# Mutating a nanobody against a LytTR-type domain protein

The target is an HTH LytTR-type domain-containing protein from Betaproteobacteria.

Target sequence: MESAIGWEAAHRGPESTSKRRRLALKSGSRTFLVDVEQVDWVEAAGNYLVFHAGRERYTVRLTMREMEPRLAAANIVRIHKSTFVNLDRVKSIEPIHAGDHLVTLQDGTELVMSRTYRPRVNAALFLDDSPR

Starting nanobody, numbered sequentially rather than by an antibody scheme: QVQLQESGGGLVQAGGSLRLSCAASGSVTSNNAMGWYRQAPGKQREFVAISAGTHPAYAGSVKGRFTISRDNAKNTVYLQMNSLEPEDTAVYYCNVKRGGVDYWGQGTQVTVSA

Backbone model:
């Protein structure tokens, strides 16, 4: 439930926390409300996605296809057929071999970005997507 | 700091198989990329395979013959090498990428005889 904020007639202010984009991640019998901006990266594991948010891991029955448009709105983009990454968490990107790249996150996590996904990641980061 | 101990190298005939192991010590976690490179006499070190996240990547010359796998509980990466050819003869180096820095093992010799 949301109500207007008396000290601001605007559309933001203290209520911005309650309007924060949260994911309802059902894992077993529990539902976790996770601020999407706290998600660092997501991986597919069988019929499940594992959401990595700091030290927390949420294993939920969802597909990459179901989640892609919802995560893209929060700058969390697909870098591999089985991996999303929060671009706000990326420290560096460097080539590995044959167009594949290693994506290093601020916390030191290293992930493979396949060449298929490179153009969309480069566009989201305003990088030169020239093959070399 | 990170220290890497390779094992499993040796002499094998063409068509044979070997399995390399590399145990990492220190602050290596499942989040860190681990992989294999190799250097043949007179050549530059070249990429072989990397395990990072949910999918590995391979050099074209070894794809289909080599398989990288990882035991995160032991901080150990493996390289199963099948259908070995004399051109696979090299010193194989374990690599860990941590925070954008490469750490290297001492290497293990693989020799494939005709």
């Amino acid at each position: 439930m949301e109500s207007a904020i008396g000290w601001e007639a605007a559309h933001r202010g203290p209520e911005s926390t309650s309007k924060r984009r949260r994911l309802a991640l059902k894992s077993g019998s529990r539902t976790f409300l996770v601020d999407v901006e706290q998600v660092d990266w997501v991986e597919a594991a069988g019929n499940y996605l594992v959401f990595h948010a700091g030290r927390e891991r949420y294993t939920v029955r969802l597909t990459m296809r179901e989640m892609e448009p919802r995560l893209a709105a929060a700058n969390i983009v697909r870098i591999h057929k089985s991996t999303f990454v929060n671009l706000d968490r990326v420290k560096s990107i460097e080539p590995i071999h044959a167009g594949d790249h290693l994506v290093t996150l601020q916390d030191g996590t290293e992930l493979v970005m396949s060449r298929t996904y490179r153009p969309r990641v480069n566009a989201a980061l305003f990088l030169d997507d020239s093959p070399r | 700091q990170v220290q890497l101990q390779e094992s499993g190298g040796g002499l094998v005939q063409a068509g044979g198989s070997l399995r390399l192991s590399c145990a990492a010590s220190g602050s290596v976690t499942s989040n860190n990329a681990m992989g294999w490179y190799r250097q043949a006499p007179g050549k530059q070190r070249e990429f072989v395979a990397i395990s990072a996240g949910t999918h590995p990547a391979y050099a074209g010359s070894v794809k289909g013959r080599f398989t990288i796998s990882r035991d995160n509980a032991k901080n150990t990466v493996y390289l199963q090498m099948n259908s070995l050819e004399p051109e696979d003869t090299a010193v194989y180096y374990c690599n860990v990428k941590r925070g954008g820095v490469d750490y290297w093992g001492q290497g293990t010799q693989v020799t494939v005889s005709a």

All structures and binding effects described here are computed predictions, not measurements.

## Round 1: Y58T

Binder Y58, in CDR2, has no consistent contact with the target. What happens when it becomes a smaller threonine?

Result: The mutation is predicted to be harmless but brings no gain. T58 also makes no lasting contact, which probably explains the indifference. The template, meaning the best design so far, remains the starting nanobody.

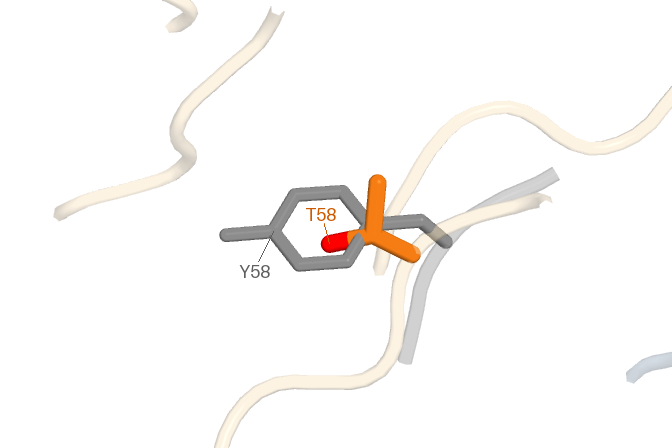
Y58T, with the old side chain gray and the new one orange; target residues, blue in close-ups, are too distant to appear. The close-ups each come from a single predicted structure, whose polar contacts are dashed; the text follows the consensus of the predictions, so the two can differ.

## Round 2: N32G, Y58N and K97L

Binder N32 in CDR1 grazes target G108 and E110, binder Y58 has no regular partner, and K97 in CDR3 rests against target L102. Can they become glycine, asparagine and leucine, respectively?

Result: Together they are predicted to be harmful, and the template stays. The variant cannot be placed reliably on the target, so contacts offer no explanation and no single mutation can be blamed.

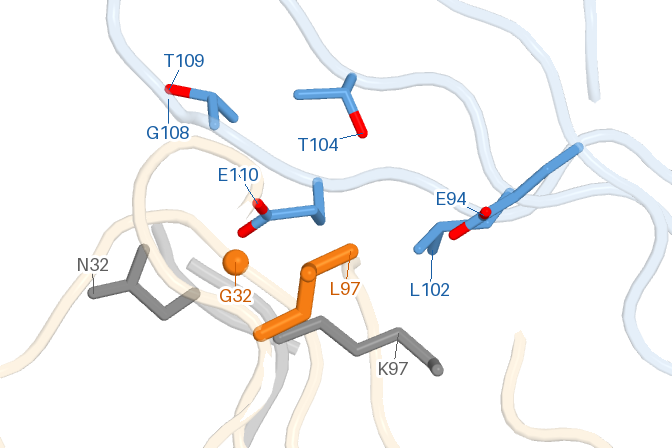
K97L and N32G overlaid on the template's pose, near target E94, L102, G108 and E110.

## Round 3: N31L and H55N

Binder N31 in CDR1 touches target T109 and forms a backbone-to-backbone hydrogen bond with E110. Binder H55 in CDR2 lies against target H80 and S82, hydrogen-bonding to the latter. How do leucine at 31 and asparagine at 55 fare?

Result: The pair is predicted to be helpful and enters the template. L31 preserves the old contacts, while N55 touches target H80 and hydrogen-bonds to S82 and T83. Its compact amide may suit this polar patch better than a ring, though either mutation could account for the gain.

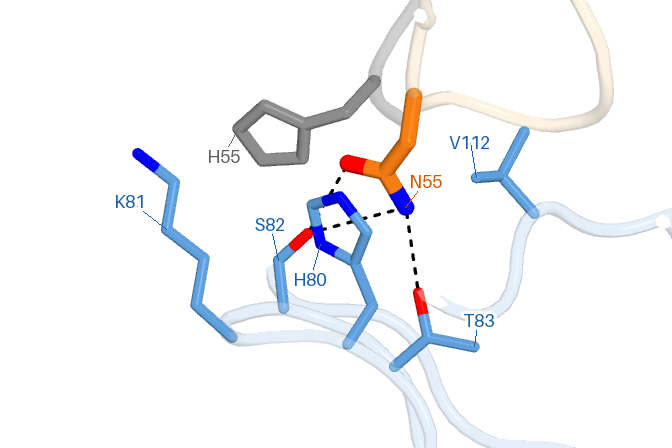
H55N among target H80, S82, T83 and V112.

## Round 4: A33N, T54V and P56V

Binder A33 in CDR1 contacts target L102 and E110, bonding to E110 through its own backbone. In CDR2, T54 hydrogen-bonds to target E43, and binder P56 has no stable contact. What follows from asparagine at 33 and valines at 54 and 56?

Result: This combination is predicted to be helpful and is carried forward. N33 adds a side-chain hydrogen bond to target E110, V54 settles against target W41 and E43, and V56 brushes target H80. Binder N55 gains a bond to the target's V112 backbone, while binder L31 loses its backbone bond. Added polar and nonpolar contacts may both contribute.

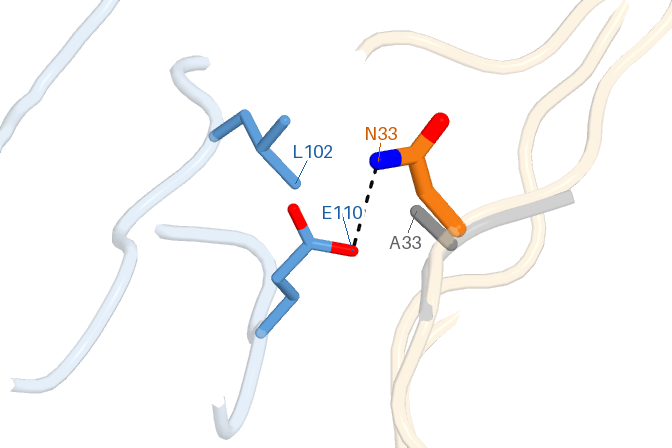
A33N beside target L102 and E110.

## Round 5: V56P

Binder V56 only skims target H80. Does restoring the original proline matter?

Result: The reversal is predicted to be very harmful, leaving no dependable binding pose, so V56 stays. Earlier templates accommodate proline, which suggests that its rigid backbone conflicts with the loop's arrangement once N33 and V54 are present.

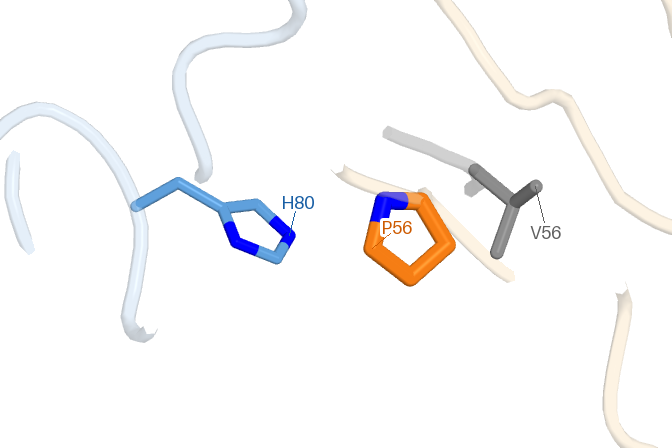
V56P next to target H80.

## Round 6: N33S

Binder N33 leans on target L102 and hydrogen-bonds to E110 through both backbone and side chain. What does the shorter serine do?

Result: Serine is predicted to be harmful and is not kept. It retains the bonds to target E110 but loses L102. Binder V54 also loses target W41, and binder N55 its bond to target V112. Hydrogen bonding alone appears insufficient at 33, where the side chain may also need to fill space.

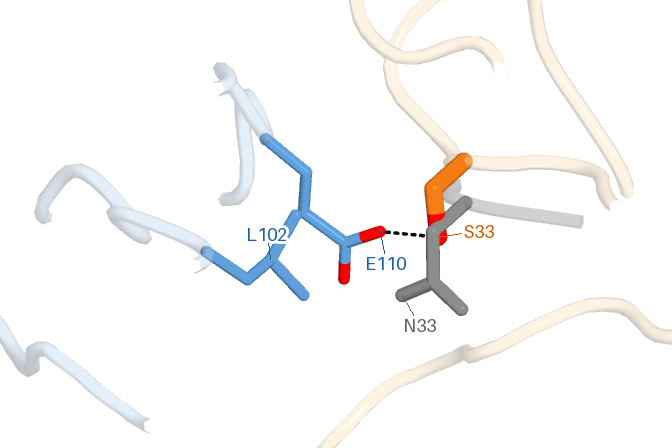
N33S with target L102 and E110.

## Round 7: N55L

Binder N55 touches target H80 and V112, hydrogen-bonding to S82 and the V112 backbone. Can leucine, similar in size but nonpolar, take its place?

Result: The swap is predicted to be strongly harmful, and N55 stays. No reliable pose emerges, plausibly because leucine's side chain cannot supply the amide's hydrogen bonds.

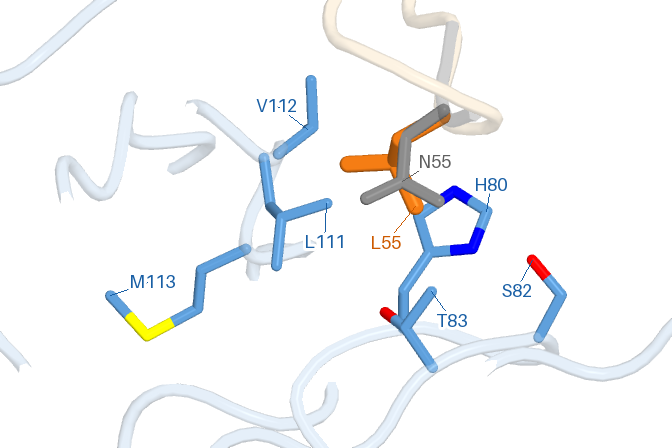
N55L overlaid on the template's pose, among target H80, S82, T83 and V112.

## Round 8: G53A

Binder G53 in CDR2 shares a backbone-to-backbone hydrogen bond with target E110. What is the effect of adding a methyl group?

Result: Alanine is predicted to be very helpful and joins the template. The backbone bond persists. Binder N32 gains contact with target E110 as binder A52 loses it, and N55 gives up its bond to target S82. These shifts do not explain so large a gain. Alanine may instead steady the loop, since it allows fewer backbone shapes than glycine.

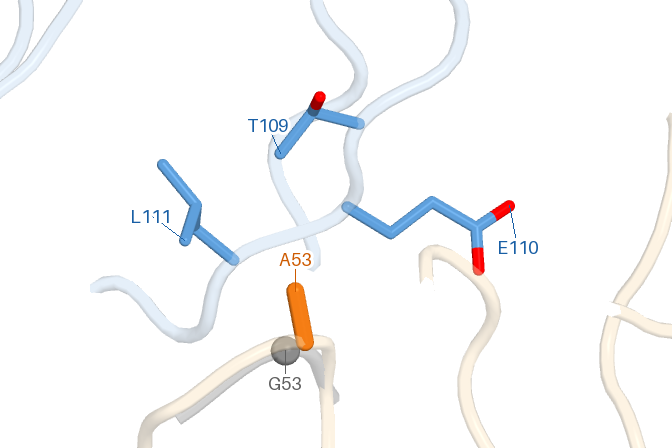
G53A alongside target T109, E110 and L111.

## Round 9: N55P

Binder N55 now sits against target H80, L111 and V112, hydrogen-bonding to T83 and the V112 backbone. How does proline fare here?

Result: Proline is predicted to be very harmful, with no trustworthy placement on the target, and the template is unchanged. It removes the side-chain amide and constrains the backbone, and either effect could disrupt this patch.

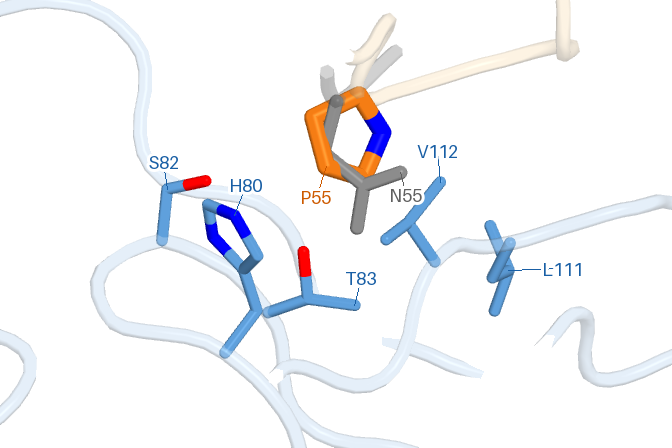
N55P near target H80, T83, L111 and V112.

## Round 10: A52F

Binder A52 in CDR2 nestles against target L111. What if it grows into phenylalanine?

Result: The larger residue is predicted to be severely harmful, so A52 remains. The complex cannot be modelled with confidence. A likely reason is that the ring cannot fit where a methyl group does, even beside a hydrophobic partner.

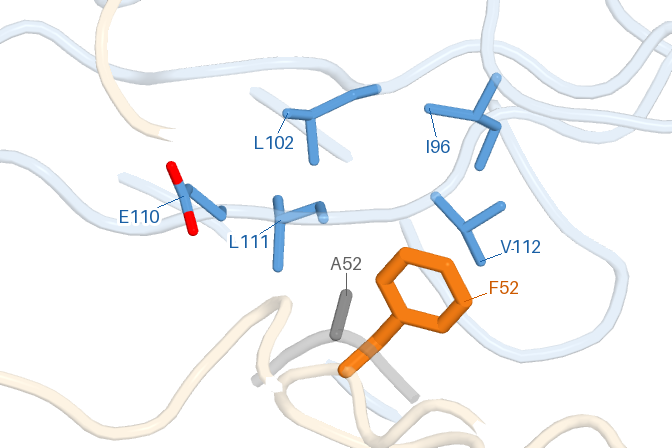
A52F among target I96, L102 and L111.

## Round 11: A53L and V56I

Binder A53 and V56 hydrogen-bond through their backbones to target E110 and H80, respectively. What happens when both side chains grow?

Result: The pair is predicted to be very harmful and is dropped. Both bonds survive, L53 reaches target W41, and binder K97 gains contact with target L102, so the contacts do not explain the loss. Crowding from either mutation is possible.

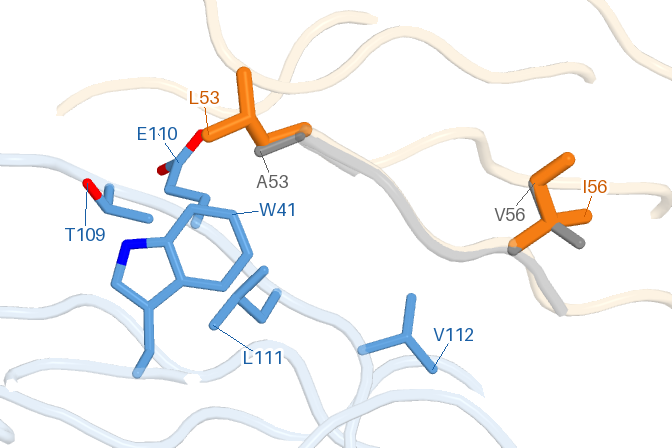
A53L and V56I with target W41, E110, L111 and V112.

## Round 12: L31G

In the current template, binder L31 holds the target only through a backbone bond with E110. Does removing its side chain make a difference?

Result: Glycine is predicted to be harmless, and with no clear gain the template keeps L31. The backbone bond remains, binder K97 gains target L102, and binder N32 loses target E110. The leucine side chain apparently contributes little.

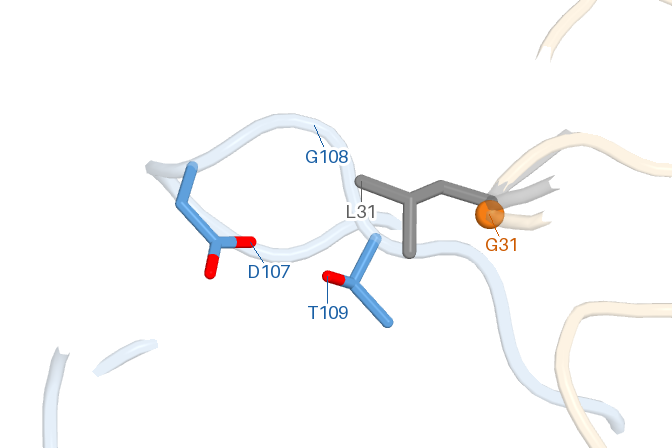
L31G beside target D107, G108 and T109.

## Round 13: L31K

Binder L31 still pairs its backbone with that of target E110. How does a long, positively charged lysine compare?

Result: Lysine is predicted to be helpful and becomes part of the template. K31 keeps the backbone bond, lies along target G108 and T109, and hydrogen-bonds to the D107 backbone, although binder N32 loses target E110. Its reach and polar tip probably offer what leucine and glycine cannot.

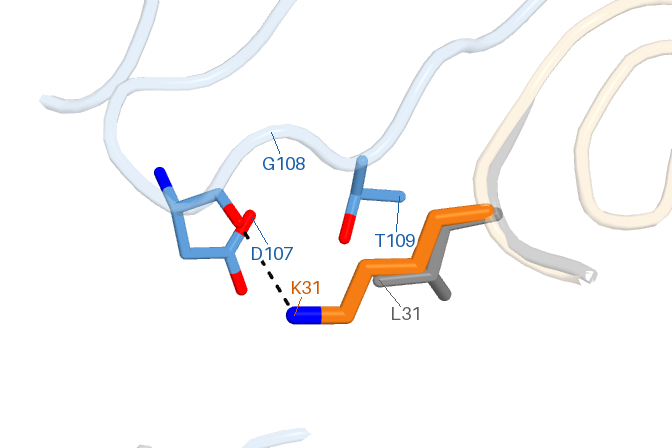
L31K beside target D107, G108 and T109.

## Round 14: K31G, A53P and V101G

Binder K31 spans target D107 to E110, binder A53 bonds to the target's E110 backbone, and V101 in CDR3 has no persistent contact. What do glycines at 31 and 101 and proline at 53 do?

Result: The set is predicted to be very harmful and is discarded, with no credible pose to inspect. Proline lacks a backbone NH and could disturb the pairing with target E110, while glycine removes lysine's reach, but the effects cannot be separated.

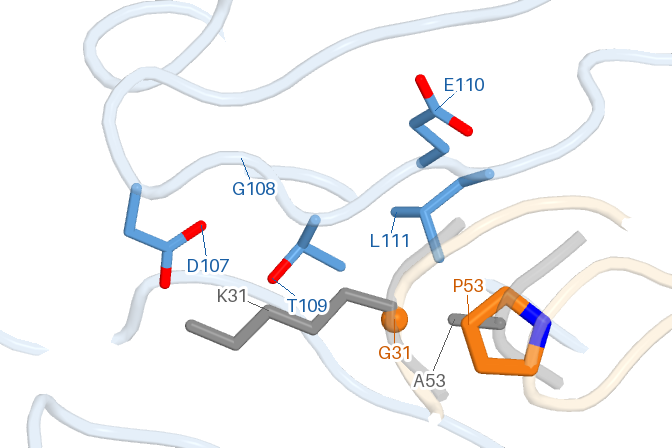
K31G and A53P along target D107 to L111.

## Round 15: N33Q

Binder N33 contacts target L102 and hydrogen-bonds to E110. What if its amide sits one carbon farther out?

Result: Glutamine is predicted to be harmful, so N33 stays. Q33 keeps the contact with target L102 and its backbone bond, and binder A57 gains target V112, but the side-chain bond to E110 disappears. The longer chain probably misplaces the amide.

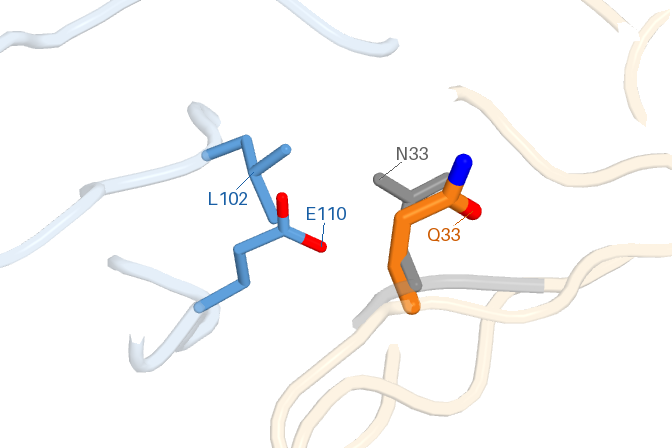
N33Q with target L102 and E110.

## Which design comes out best?

The round 13 template is best, carrying N31K, A33N, G53A, T54V, H55N and P56V. It is predicted to bind far better than the starting nanobody, and its interface is modelled with confidence.

Final sequence: QVQLQESGGGLVQAGGSLRLSCAASGSVTSKNNMGWYRQAPGKQREFVAISAAVNVAYAGSVKGRFTISRDNAKNTVYLQMNSLEPEDTAVYYCNVKRGGVDYWGQGTQVTVSA

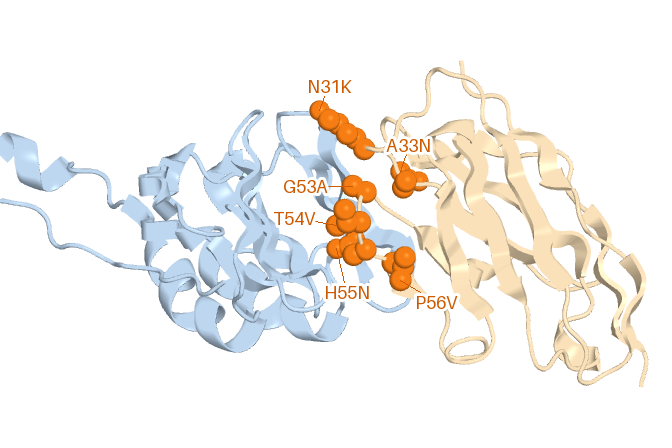
The final complex, with the target pale blue, the binder pale orange and side chains that differ from the start as orange spheres.

## What does this target want from a binder?

The predictions favor backbone hydrogen bonds from binder positions 31, 33 and 53 to E110, on a target strand. In CDR1, they favor lysine at 31 to reach the target's D107 backbone, and asparagine at 33, sized to meet both L102 and E110.

In CDR2, they favor small alanines at 52 and 53, asparagine at 55 to bond with target T83 and V112, and valine at 56 beside target H80. Binder V54 covers target W41 and E43, while framework F47 and I50 cover target I96, though none of these three is tested alone.

The predicted liabilities are a bulky ring at 52, enlarging 53 and 56 together, serine or glutamine at 33, leucine or proline at 55, and proline at 56 in the remodelled loop.